# Substitutions in a minibinder against a Sphingobacterium DUF4142 protein

The binding site on this DUF4142 domain-containing protein from Sphingobacterium is a mostly helical surface where nonpolar side chains lie beside charged and polar ones. A binder has to cover the former without stripping water from the latter and leaving them unpaired.

Target sequence: MNIQVYLWIVLSSFLSMPAVSQQGTTEESMLRNIVFMRTEGLIMTQFMEKYSKDKKILMLCNSAKDYYEKTQPTLLEVVKGKSLDLDKGQFEQIWKAAQKSFETYDVKNQAIWNSLYEEHVQASIRAYMMLLQEREWPDVTYFALEALPGLINLQEEFTKLKLK

Starting 66-residue minibinder: MKEKIKKAREKLDKIDPSSEEEYLEVAYVLGDIFLEVMDSPENTRENLLELSAIIEKKVKVSKANQ

All structures and outcomes were predicted, and no binding measurements were used. Each design carried one substitution and was compared with its parent, the best design up to that point.

(1) The first design had phenylalanine in place of Ser52, a residue of binder helix 3 that lay against target Pro149 and Ile152. For this variant, the predicted binding affinity declined. No reliable bound arrangement emerged, possibly because the helices approached too closely here to admit a side chain larger than serine.

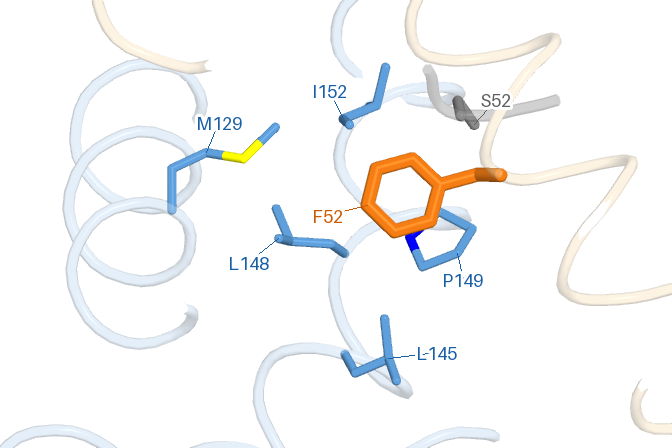
Phenylalanine in place of Ser52, with the old side chain in gray, the new one in orange, and target Met129, Leu145, Leu148, Pro149 and Ile152 in blue. The close-ups each come from a single predicted structure, whose polar contacts are dashed; a bond that most other predictions lack is treated as absent in the text.

(2) Phenylalanine was placed in helix 3 instead of Leu49, which rested on target Glu156. There was reason to expect that this made binding weaker. The binder could not be positioned with confidence. A rigid ring may have fitted less well than leucine beside the acidic side chain, which formed a salt bridge with binder Arg45.

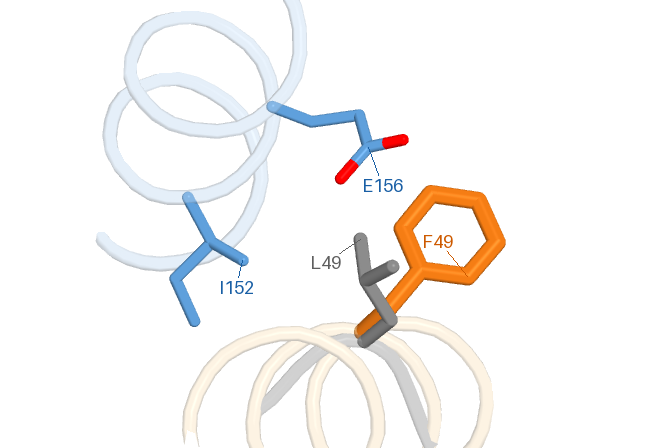
Phenylalanine in place of Leu49, with target Ile152 and Glu156.

(3) This design had tyrosine in place of Leu30, a helix 2 residue that only grazed target Leu145. With tyrosine, the modelled complex seemed more loosely bound. Its geometry was uncertain, but a bulky ring with a polar hydroxyl may have been hard to accommodate near the target's leucines.

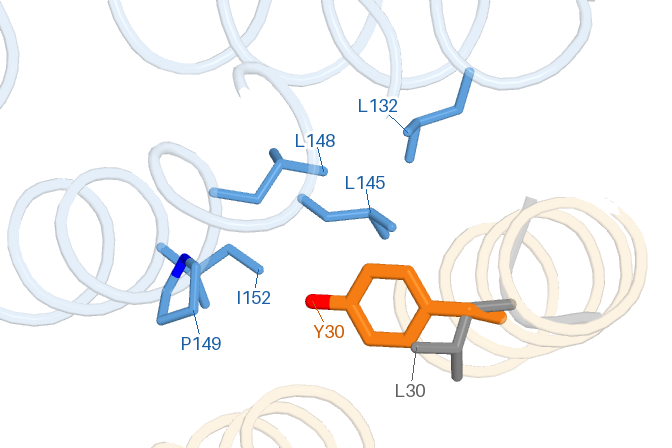
Tyrosine in place of Leu30, with target Leu132, Leu145, Leu148, Pro149 and Ile152.

(4) Tryptophan was introduced in place of Met38, which contacted target Met129 from helix 2. In predicted binding, the variant was essentially unchanged. The indole kept Met129 and reached target Gln122, Ile125, Arg126 and Gln155, while binder Leu35 and Val59 picked up target Met130 and Leu145, respectively. The cost of covering polar groups may have offset the broader contact, and the substitution was not kept.

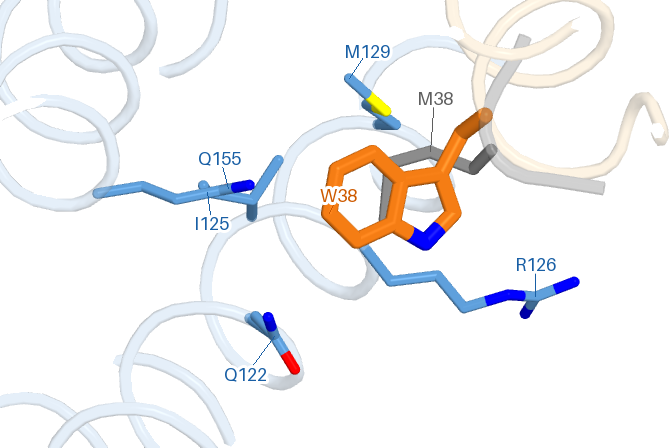
Tryptophan in place of Met38, with target Gln122, Ile125, Arg126, Met129 and Gln155.

(5) The next design had leucine in place of Gly31, whose backbone in helix 2 formed a hydrogen bond to target Gln133. The computed affinity fell. No dependable complex was obtained, and the added side chain may have obstructed the close backbone approach that glycine allowed.

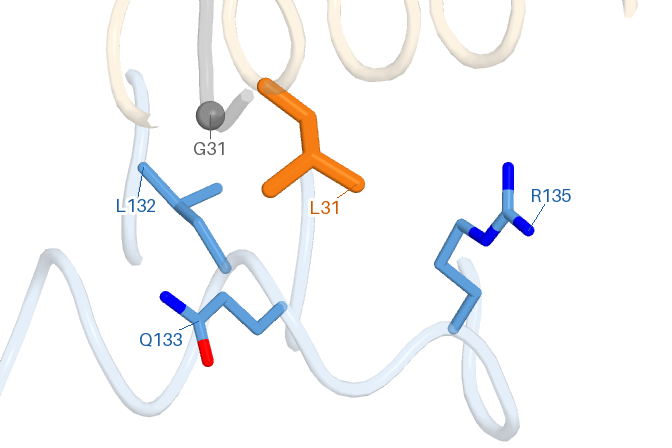
Leucine in place of Gly31, with target Leu132, Gln133 and Arg135.

(6) Tryptophan was tested in place of Glu56, a helix 3 residue lying against target Pro149. The substitution was expected to weaken binding. The binding mode was left unresolved, so crowding by the indole and loss of a well-solvated charge were only possible explanations.

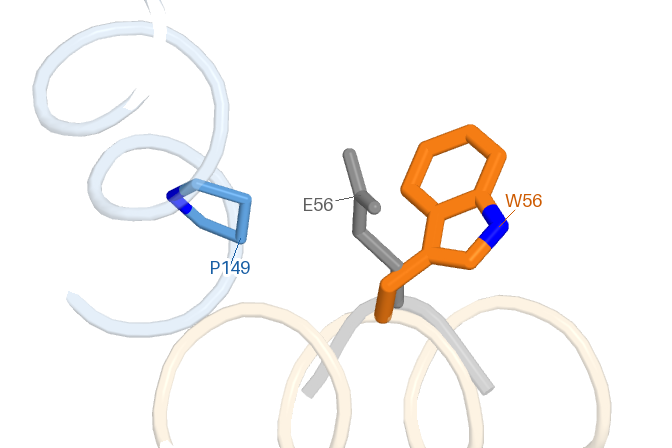
Tryptophan in place of Glu56, with target Pro149.

(7) This design carried methionine in place of Leu35, which met target Gln133 from helix 2. The modelled complex seemed about as tightly bound as before. Methionine contacted target Met129 instead, apparently an even trade between similarly sized nonpolar side chains. The parent was retained.

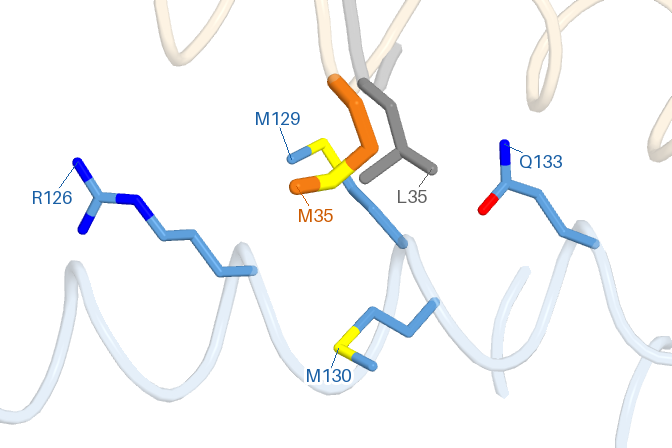
Methionine in place of Leu35, with target Arg126, Met129, Met130 and Gln133.

(8) Valine was introduced in place of Ser52, the helix 3 residue next to target Pro149 and Ile152. Predicted binding was impaired. As with phenylalanine, the binder had no trustworthy placement. Together, the two designs suggested that this position needed a very small side chain, the serine hydroxyl, or both.

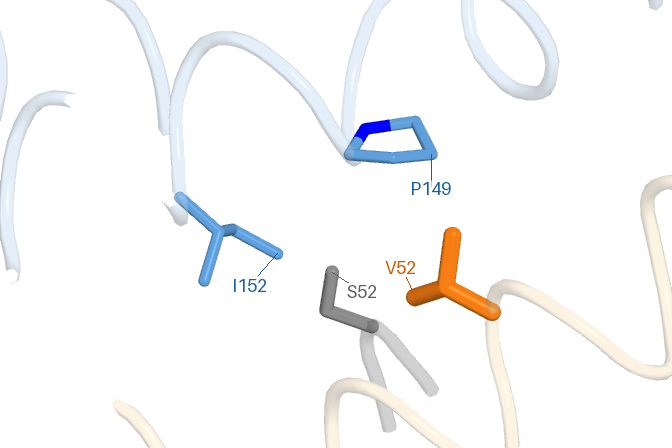
Valine in place of Ser52, with target Pro149 and Ile152.

(9) The next design had tryptophan in place of Tyr23, a helix 2 residue in marginal contact with target Leu145. Its predicted affinity held steady. Tryptophan settled against target Tyr142 and Leu145, but the hydrogen bond from binder Gly31 to target Gln133 disappeared. The gain and loss may have cancelled, and tyrosine stayed.

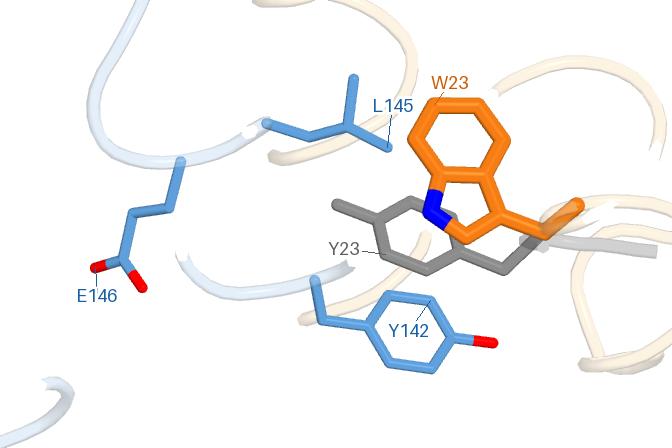
Tryptophan in place of Tyr23, with target Tyr142, Leu145 and Glu146.

(10) Tryptophan was tested in place of Glu20, which brushed target Pro138 from helix 2. Binding was expected to be neither stronger nor weaker. The ring lay on target Pro138 and Tyr142, and binder Leu48 gained target Ile152. Meanwhile, binder Phe34 exchanged target Leu132, Leu148 and Ile152 for Met130. Packing appeared merely redistributed, and the parent was retained.

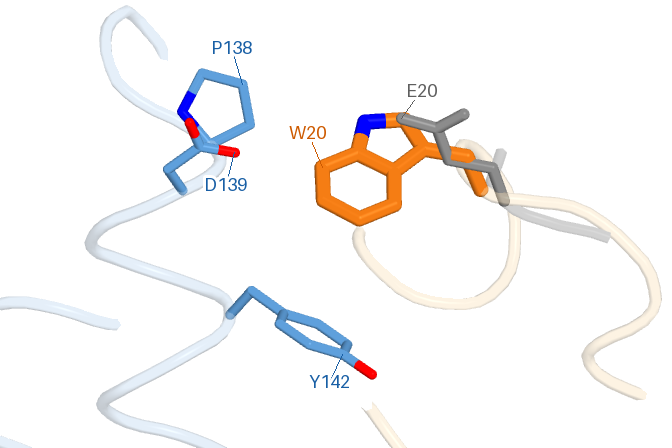
Tryptophan in place of Glu20, with target Pro138, Asp139 and Tyr142.

(11) This design had tryptophan in place of Ser62, which sat late in helix 3 and made no consistent target contact. With tryptophan, the modelled complex seemed far more tightly bound, and the design became the parent. The indole only skimmed target Glu146, and binder Leu35 lost its contact with target Gln133, so the contacts did not explain the large gain. The ring may have stabilized the binder's own fold or adjusted its seating.

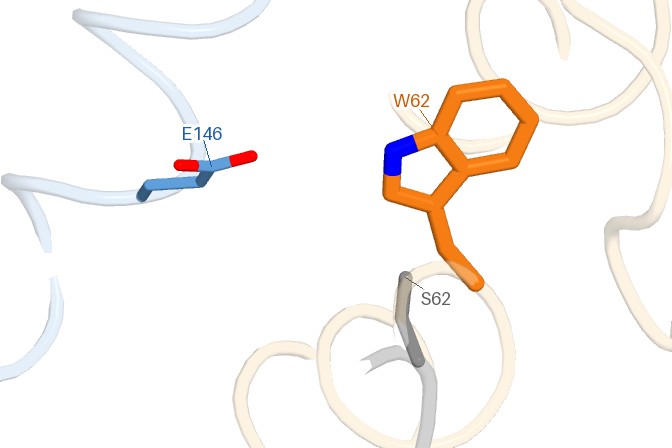
Tryptophan in place of Ser62, with target Glu146.

(12) On the Trp62 parent, isoleucine was introduced in place of Val61, a helix 3 residue with no persistent target contact. Predicted binding was essentially unchanged. Isoleucine also failed to engage the target, which probably left its extra carbon with little to do. It was not carried forward.

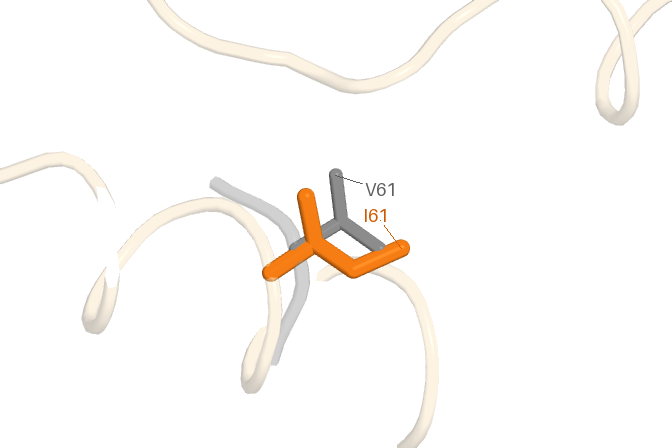
Isoleucine in place of Val61, with no target residue near enough to be drawn.

(13) The next design had glycine in place of Phe34, a helix 2 residue that covered target Met129 and Ile152 in the parent. The predicted affinity improved, and this design, with both Gly34 and Trp62, became the parent. Glycine made only faint contact with Met129, but the interface shifted elsewhere. Binder Glu20 gained packing with target Pro138 and a hydrogen bond to Tyr142, and binder Leu24 moved from target Tyr142 to Arg135. Binder Tyr23 lost a hydrogen bond to target Glu146, and binder Tyr28 left Arg135. Removing the ring may have let helix 2 settle more favorably as a whole.

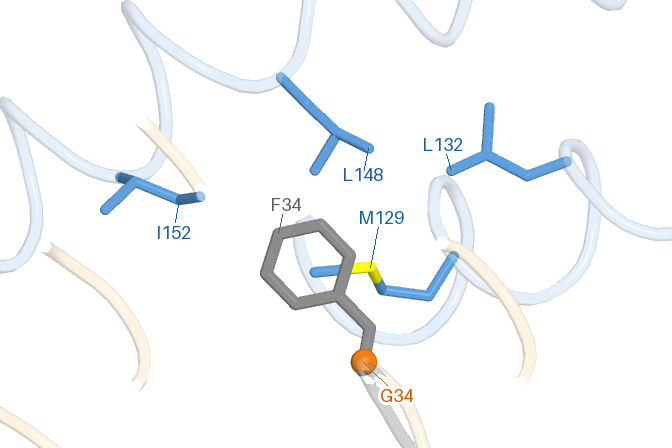
Glycine in place of Phe34, with target Met129, Leu132, Leu148 and Ile152.

(14) Lysine was tested in place of Tyr23, which now lay against target Tyr142 and Leu145. There was reason to expect weaker binding. Lysine kept only Tyr142, binder Glu20 lost its hydrogen bond to that residue, and binder Ala27 came away from Leu145. Binder Leu24 and Trp62 gained contacts with Tyr142 and Leu145, respectively, evidently without compensating. A positive charge was probably ill suited to this largely nonpolar patch.

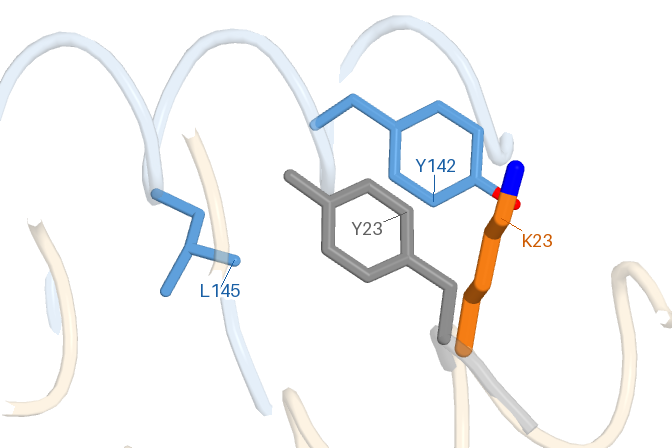
Lysine in place of Tyr23, with target Tyr142 and Leu145.

(15) This design carried leucine in place of Glu21, a helix 2 residue that scarcely reached target Arg135. The modelled complex seemed about as tightly bound as the parent's. Leucine's contact with Arg135 was equally slight, suggesting a peripheral position where charge mattered little. The parent was retained.

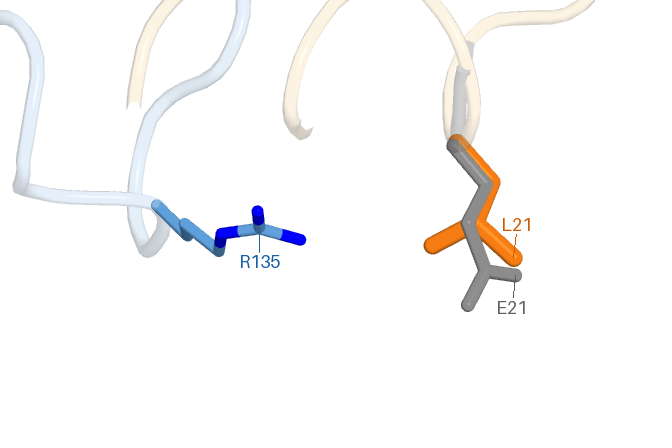
Leucine in place of Glu21, with target Arg135.

(16) Methionine was introduced in place of Tyr23, the helix 2 partner of target Tyr142 and Leu145. In predicted binding, the variant was essentially unchanged, and it was not adopted. Methionine contacted target Pro138 and Tyr142, and the hydrogen bond from binder Glu20 to Tyr142 was lost. Since methionine also gave up that bond and the direct Leu145 contact, lysine's penalty more likely arose from its charge or from the lost Ala27 packing.

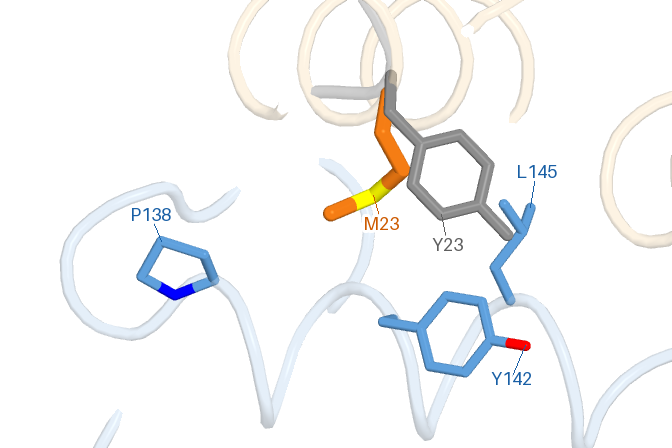
Methionine in place of Tyr23, with target Pro138, Tyr142 and Leu145.

The best design overall was design 13, with tryptophan in place of Ser62 and glycine in place of Phe34. It was predicted to bind far better than the starting design, and its interface was modelled with confidence.

Final sequence: MKEKIKKAREKLDKIDPSSEEEYLEVAYVLGDIGLEVMDSPENTRENLLELSAIIEKKVKVWKANQ

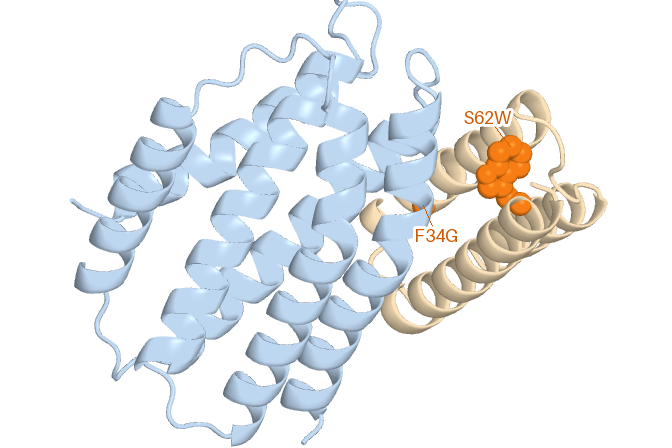
The whole final complex, with the target in pale blue, the binder in pale orange, and the substituted positions Gly34 and Trp62 as orange spheres.

The predictions favored two helices presenting a mostly nonpolar face to the target. On helix 2, binder Tyr23, Leu24 and Ala27 covered target Leu132, Pro138, Tyr142 and Leu145, while binder Leu35 and Met38 covered the stretch from target Gln122 to Met130. On helix 3, binder Ser52, Ile55 and Val59 met target Leu145, Leu148, Pro149 and Ile152, and binder Trp62 rested on target Tyr142. Around this core, binder Asp39, Arg45 and Lys63 formed salt bridges with target Arg126, Glu156 and Glu146, respectively, and binder Glu20 hydrogen-bonded to target Tyr142.

The strongest predicted preference was for tryptophan at binder position 62, followed by glycine at 34, which was tested only alongside Trp62. Position 23 accepted large uncharged side chains but not lysine. In the starting background, the predictions favored keeping Gly31 and Ser52 small and avoiding the aromatic replacements tried at Leu30, Leu49 and Glu56. Tryptophan at 20, 23 or 38 widened local contact without a predicted benefit, so added contact alone was a poor guide to a better design.